The target is 2,5-diamino-6-ribosylamino-4(3H)-pyrimidinone 5'-phosphate reductase from Hypocreales, or possibly one domain of it. Its site combines a hydrophobic patch, formed by strands and a helix, with a largely polar rim.

Target sequence: MHLRYNVAQSLDGFIAPRDESTSWIVPDESIDFDALHESFDYYIMGRRTWDVMCTLEPNPCLKKTPGSVIVISRTLKQQDHPNITILKDGYIDVIQQLKKRHGKGIWLMGGGWLAAECLEAKLLDAVDVAVIPVLLRDGFKMVEGGLSGSCYKLELQSSERLYSSGILMAKYQVVYE

Starting minibinder, 69 residues: SSYGVFSAEARALKVEAYELADKHGDESTSEAFLLGLEFFDEAREANPEASEEEHFITMFRRLIRYFDQ

Modelled complex:
């Protein structure tokens, strides 16, 4: 199954402000979130993304099969979060093995550091972005780290302007050389 | 959702399995997950009429036995 990085970002490339608020994300009723969630078998995220999910009411991750939600953290305890799976280390191998299995797909929910690790391991297959018509000017980058002069090429598969919100939806394939 | 929450029994077994795995090192929770995929598949093959939750319970019990040694 494929690993897809699916996130909202500001026009200037941030997935969250420093306070990690989500109010900057303009809603759009034409987005079918149920269909989006149904297109994946697994949901993988870092601890910061999990913390943001926990501020949502309801937390959308709590409606999923408990074996399907994976959070990467060295600090969270499994007993405090019985409805998710917490992995401390070795998670790149978990992702590699999940990708070999048949299924709908793996949603990489963020953040930018986990996305960078997946790119460097050549595991990320796709980048699906909702470009929100906002300039955050500072915050957490869509992809963190990297050496000066290094980059990853993308091939555009589709794009759509959401009329009421001005959100640009774009789907890319990652090209590895 | 029918998929969103384990029963109290399944949740307790999951917590026990992963806490035991965690005692064996930082990579052992990932090992538990990967073994769990195999144990779940085997449980489903052995008893295809059982519910998905019953397969998870069987999986977690095998993980507990594996890491409790």
């Amino acid at each position: 199954m494929h690993l897809r990085y699916n996130v909202a970002q500001s026009l200037d490339g941030f997935i969250a402000p420093r306070d990690e608020s989500t109010s900057w994300i303009v809603p759009d009723e034409s987005i079918d979130f149920d269909a989006l969630h149904e297109s994946f078998d697994y949901y993988i995220m870092g601890r910061r993304t999990w913390d943001v999910m926990c501020t949502l009411e309801p937390n959308p991750c709590l409606k999923k099969t408990p074996g399907s939600v994976i959070v990467i953290s060295r600090t969270l305890k499994q007993q405090d979060h019985p409805n998710i799976t917490i992995l401390k280390d070795g998670y790149i191998d978990v992702i590699q093995q999940l990708k070999k299995r048949h299924g709908k797909g793996i949603w990489l929910m963020g953040g930018g550091w986990l996305a960078a690790e997946c790119l460097e391991a050549k595991l990320l297959d796709a980048v699906d972005v909702a470009v929100i018509p906002v300039l955050l000017r500072d915050g957490f980058k869509m992809v963190e780290g990297g050496l000066s002069g290094s980059c990853y090429k993308l091939e555009l598969q589709s794009s759509e302007r959401l009329y009421s919100s001005g959100i640009l939806m774009a789907k890319y394939q990652v090209v590895y050389e | 959702s029918s998929y969103g929450v384990f029963s109290a029994e399944a949740r307790a077994l999951k917590v026990e399995a992963y806490e035991l795995a965690d005692k064996h090192g930082d990579e052992s929770t990932s090992e538990a997950f990967l073994l769990g995929l195999e144990f779940f598949d085997e449980a489903r093959e052995a008893n295809p009429e059982a519910s998905e939750e019953e397969h998870f319970i069987t999986m977690f019990r095998r993980l507990i036995r594996y890491f409790d040694q």

All structures and binding effects here are model predictions, and experiments might show something different.

The binder's first helix lies along target Q78, Q79, P82 and T85. Its second sets F33, L34 and L37 against the patch around target V94 and L98, while binder D22, D26 and D41 form salt bridges with target K88, R74 and R101, respectively. Each variant is made from the best design so far, the working design, and replaces it only if predicted binding is stronger.

The first variant is V15I+E52Y. Binder V15 rests against target Q78, Q79 and P82, and E52 grazes target T65. Predicted affinity is essentially unchanged. I15 keeps only target Q79 and Y52 finds no lasting partner, so the added bulk appears to offer nothing.

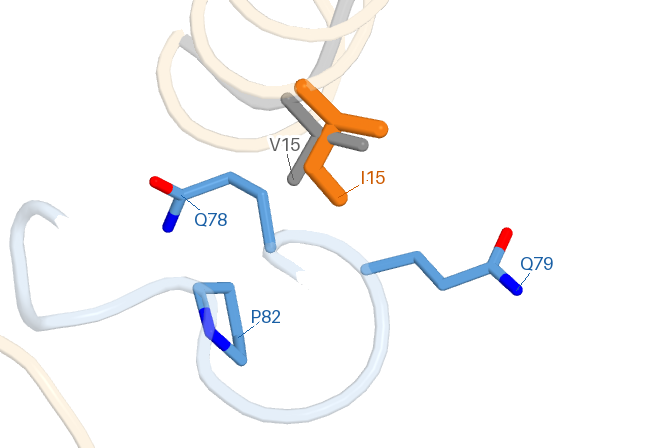
V15I beside target Q78, Q79 and P82, with the old side chain gray, the new one orange and target residues blue. Each close-up shows one of several predicted models, with close polar atoms joined by dashes; the text goes by what most predictions agree on, which may be fewer bonds.

T29P replaces a threonine that contacts target L87 and hydrogen-bonds to the backbone of K88. The modelled interface improves, and T29P enters the working design. The proline only brushes target I86 and L87, and the hydrogen bond is gone, so contacts do not explain the gain. Proline often suits the first turn of a helix, and may stiffen the start of the second helix here.

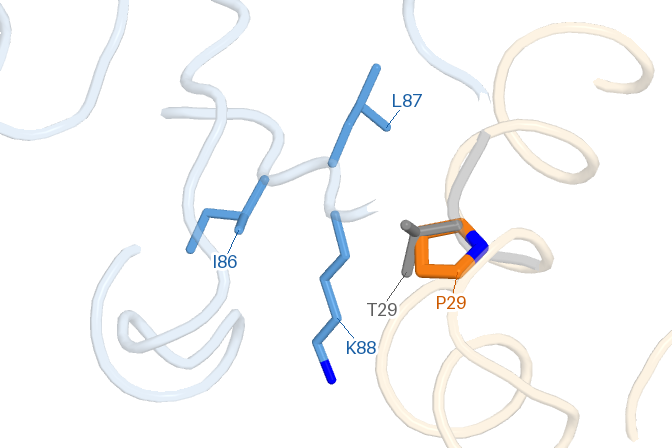
T29P with target I86, L87 and K88.

K14A+D26L alters the first helix and the following loop. Binder K14 touches target P66 and T85 and bonds to the I84 backbone; binder D26 pairs with target R74 and shares a backbone hydrogen bond with D89. Predicted binding is far weaker. A14 merely grazes target P82, and L26 disengages. Lost polar anchoring is the likely cause, though neither substitution is tested alone.

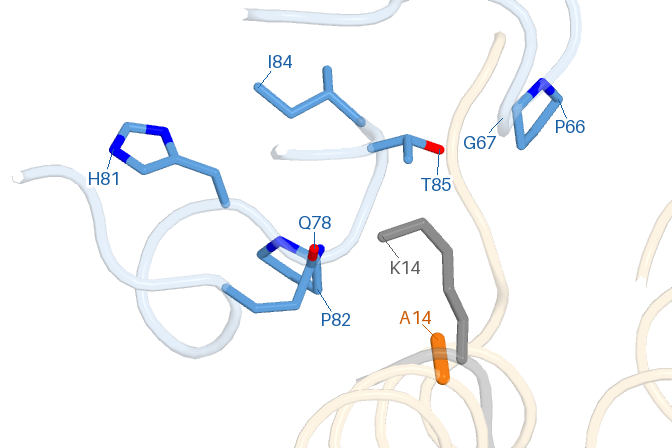
K14A with target residues including P66, P82, I84 and T85.

In Y18T, threonine replaces a first-helix ring lying against target Q78 and T85. Predicted affinity decreases sharply. T18 reaches only Q78, the binder shifts, and the salt bridges to target K88 and R74 disappear. The tyrosine probably helps seat the whole binder.

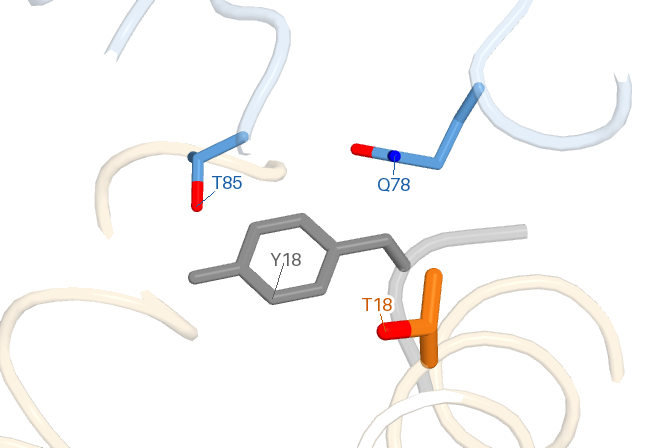
Y18T beside target Q78 and T85.

V5I enlarges a residue of the binder's opening loop that has no consistent partner on the target. Predicted binding stays much the same. I5 meets target N83, but this peripheral contact seems to be worth little, and valine stays.

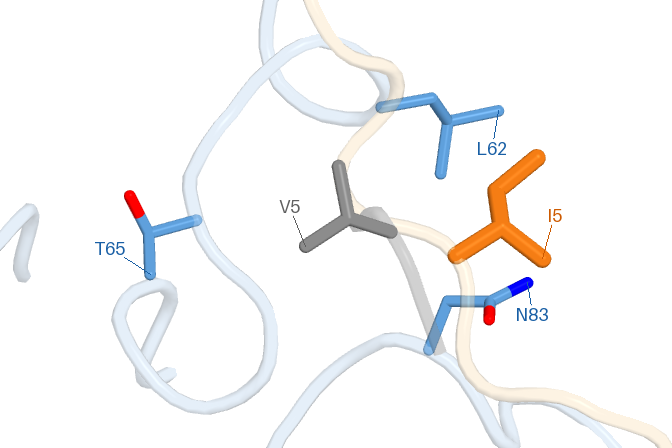
V5I with target L62, T65 and N83.

Y3A+L37A trims binder Y3, which skims target L62 and P66, and L37, which leans on target L98 and R101. The modelled interface deteriorates severely, and the binder can no longer be placed reliably. Losing leucine from the hydrophobic patch is a plausible cause, but a contribution from Y3A cannot be excluded.

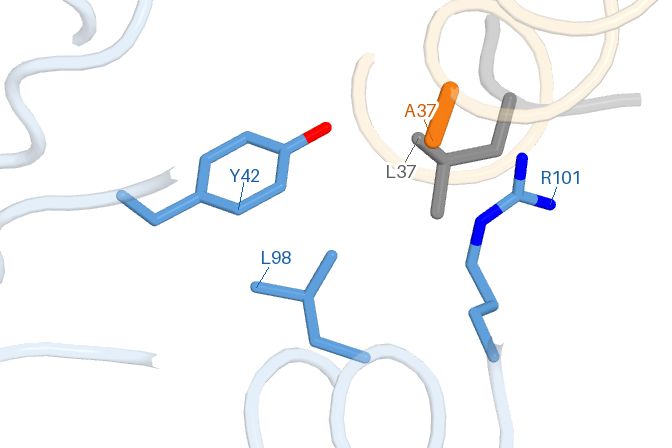
L37A with target Y42, L98 and R101.

K14H+H24Q exchanges the lysine beside target P66, I84 and T85, together with a first-helix histidine that does not engage the target. Predicted affinity increases, and both substitutions join T29P in the working design. H14 preserves the lysine's contacts and adds a hydrogen bond to target T85, while Q24 remains uninvolved. Histidine's ring can donate or accept such a bond, which may explain the gain, although H24Q could contribute indirectly.

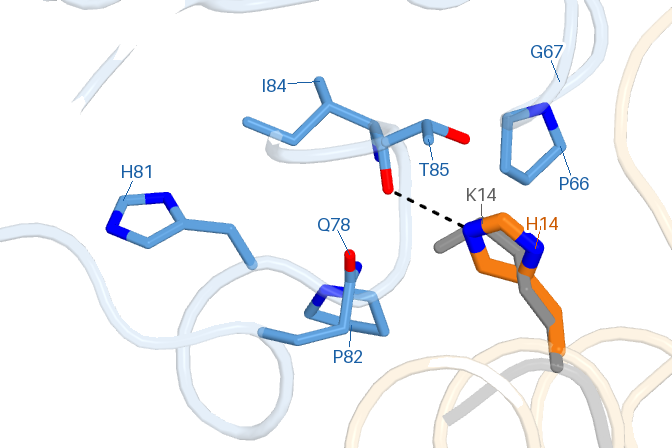
K14H with target residues including P66, I84 and T85.

V5I is next made in this new background, where binder V5 lightly touches target L62. Predicted affinity holds about level. I5 and binder F56 both settle against target T65, apparently adding too little to matter, and the substitution is not kept.

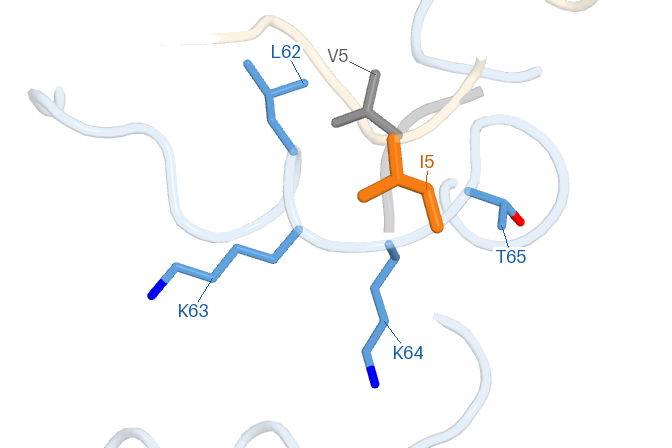
V5I with target L62, K63, K64 and T65.

L34Y changes a second-helix leucine that sits against target V94 and Q97. Predicted binding is weaker. Y34 retains Q97 but loses V94, suggesting that a long, flat ring fits this edge of the hydrophobic patch less well than a branched aliphatic side chain.

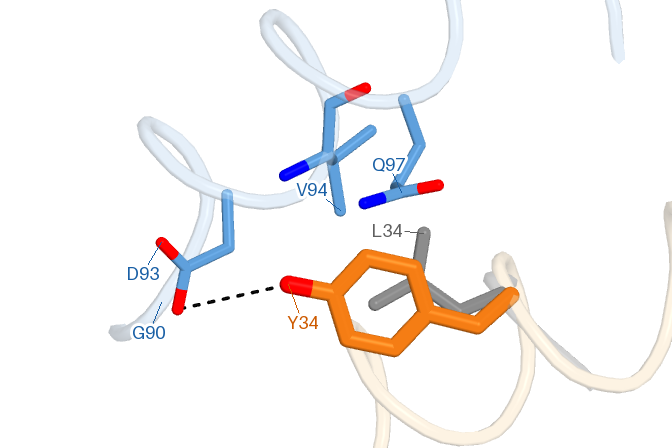
L34Y with target G90, D93, V94 and Q97.

H14K+P29T restores the starting residues where histidine engages target P66, I84 and T85 and proline now rests on target L87. The modelled interface deteriorates. T29 recovers its bond to the target K88 backbone, but K14 lacks the T85 hydrogen bond and the P66 contact. Because Q24 is still present, the result supports the value of H14 and P29 as a pair, and both stay.

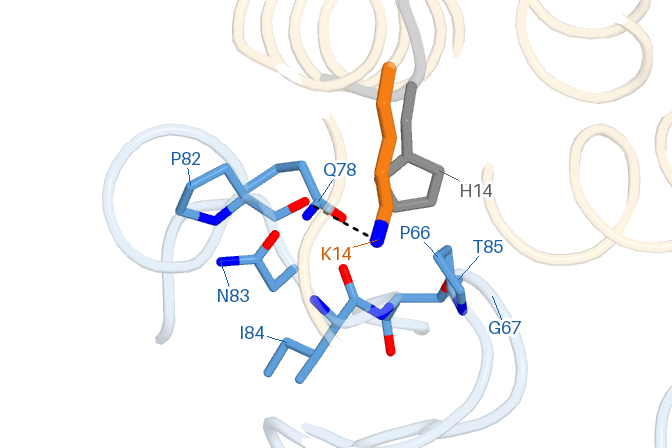
H14K with target residues including P66, I84 and T85.

R11K+E19Q lies in the first helix, where R11 brushes target P82 and N83, and E19 bonds to the target backbone at Q78 and Q79. There is no clear change in predicted affinity. K11 gains a hydrogen bond to target N83, while Q19 touches Q79 without the backbone bonds. Gains and losses may cancel, or both may be minor.

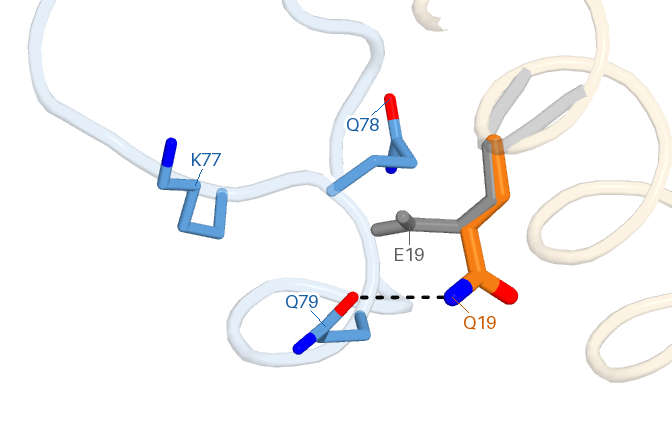
E19Q with target K77, Q78 and Q79.

Y18L+P29V replaces the tyrosine against target Q78 and T85 and the proline against target L87. Predicted binding becomes much weaker. Both new residues keep those partners, although binder H14 and D26 fit less closely against target T85 and D89. Ring shape or backbone rigidity may therefore matter beyond simple contact. This agrees with Y18T, but the two substitutions cannot be separated here.

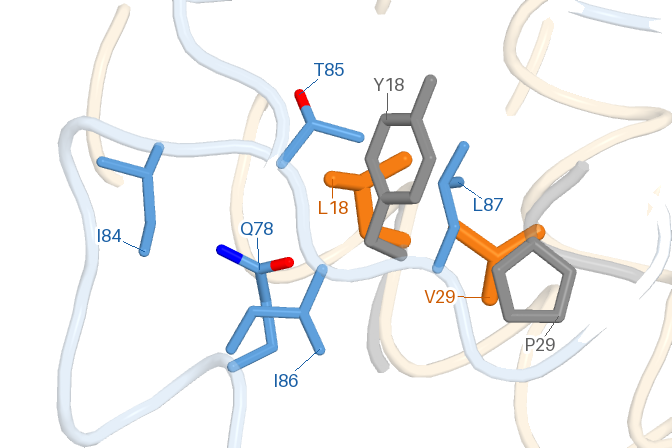
Y18L+P29V with target residues including Q78, T85 and L87.

S30N lengthens a second-helix serine that bonds to the target D89 backbone and lies against G90. A large decrease in predicted affinity follows. N30 adds a bond to the target G90 backbone and reaches V94, yet binder D26 loses its backbone hydrogen bond with target D89. The larger side chain probably crowds this close approach and disturbs the neighbouring loop.

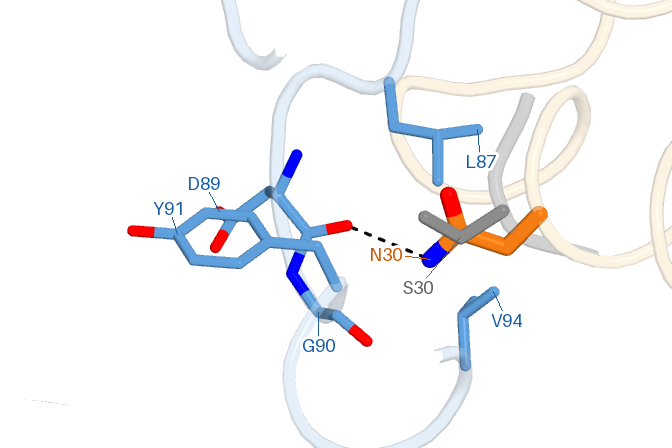
S30N with target residues including D89, G90 and V94.

G4Q+F6Y alters the opening loop, where G4 skims target K63 to T65 and F6 covers target T65 and P66. The modelled interface is about as good as before. Q4 makes no lasting contact, while Y6 keeps the ring's partners and bonds to the target G67 backbone. An exposed hydrogen bond may gain little over one made with water.

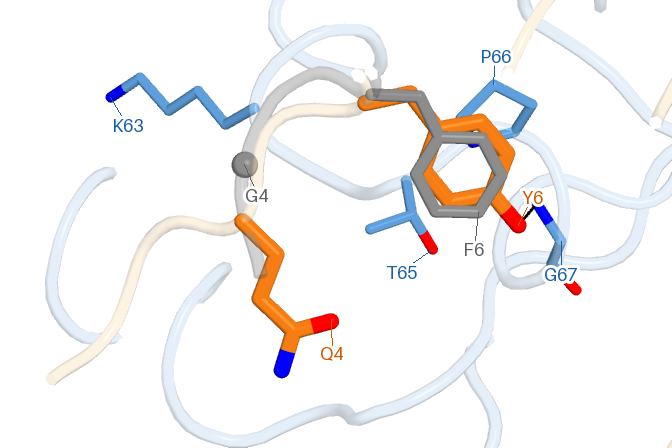
G4Q+F6Y with target K63, T65, P66 and G67.

In Y3F+E27D, the binder's tyrosine starts in glancing contact with target K63 and T65, and its glutamate lies against target D89. Predicted binding is comparable, so the working design stands. F3 grazes target K63 and K64, and D27 stays by D89. Both substitutions largely preserve the original chemistry, which likely explains the indifference.

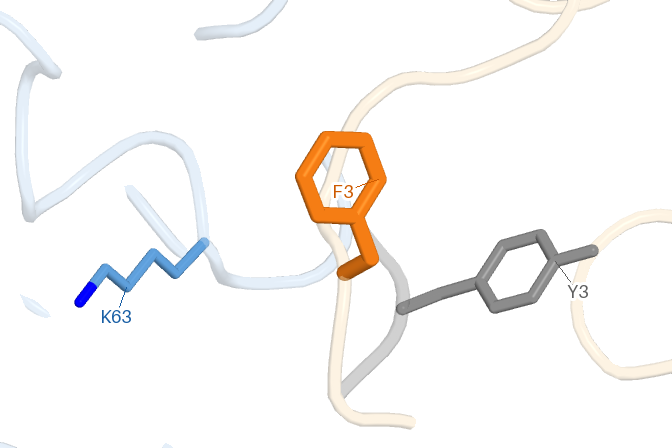
Y3F near target K63, with the old binder laid onto the new pose.

H55L+F60A changes two third-helix residues, neither in sustained contact with the target. Predicted binding is stronger, and both substitutions are kept. L55 and A60 also stay off the target, but binder V5 now meets target K63 and T65, and binder F56 meets target P66. Altered packing within the binder may bring these residues closer, although the contacts establish neither that mechanism nor which substitution matters.

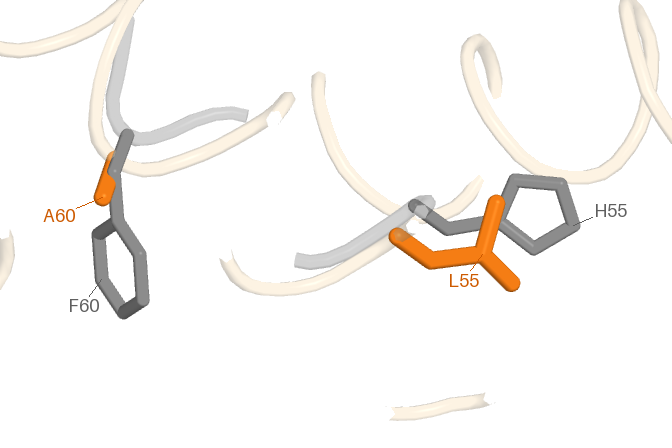
H55L+F60A, with no target residue near enough to be drawn.

The best design overall is K14H+H24Q+T29P+H55L+F60A. Its interface is modelled with confidence, and its predicted binding is far stronger than that of the starting design.

Final sequence: SSYGVFSAEARALHVEAYELADKQGDESPSEAFLLGLEFFDEAREANPEASEEELFITMARRLIRYFDQ

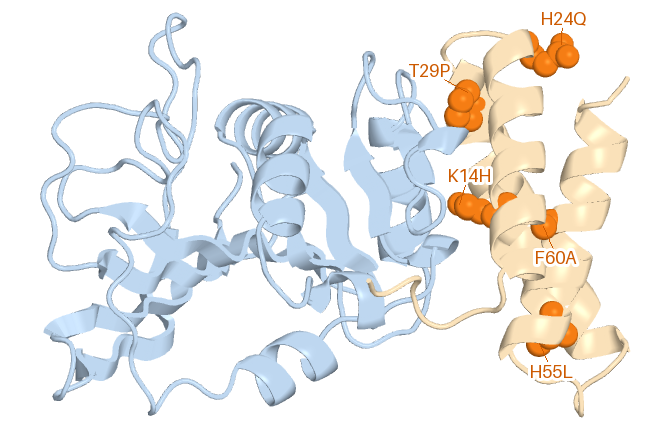
The final complex, with the target pale blue, the binder pale orange and side chains that differ from the start as orange spheres.

Against this target, the predictions favor a hydrophobic centre bordered by well-placed polar groups. Binder F33, never varied, lies against target Y42, I70, V94 and L98, supported by leucines at 34 and probably 37. Acidic residues at binder positions 22, 26 and 41 complement target K88, R74 and R101. Near target T85, the preferred binder residues are tyrosine at 18 and, with less certainty, a hydrogen-bonding histidine at 14. The second helix does best with a rigid proline at 29 and a small serine at 30, and the third with L55 and A60 together.

The predictions argue against shrinking binder position 18, enlarging 30 to asparagine or placing tyrosine at 34. They also disfavor stripping the polar groups from 14 and 26 together, or cutting both 3 and 37 to alanine. Modest substitutions in the opening loop and at binder positions 11, 15, 19 and 27 make little predicted difference, even when they add a contact.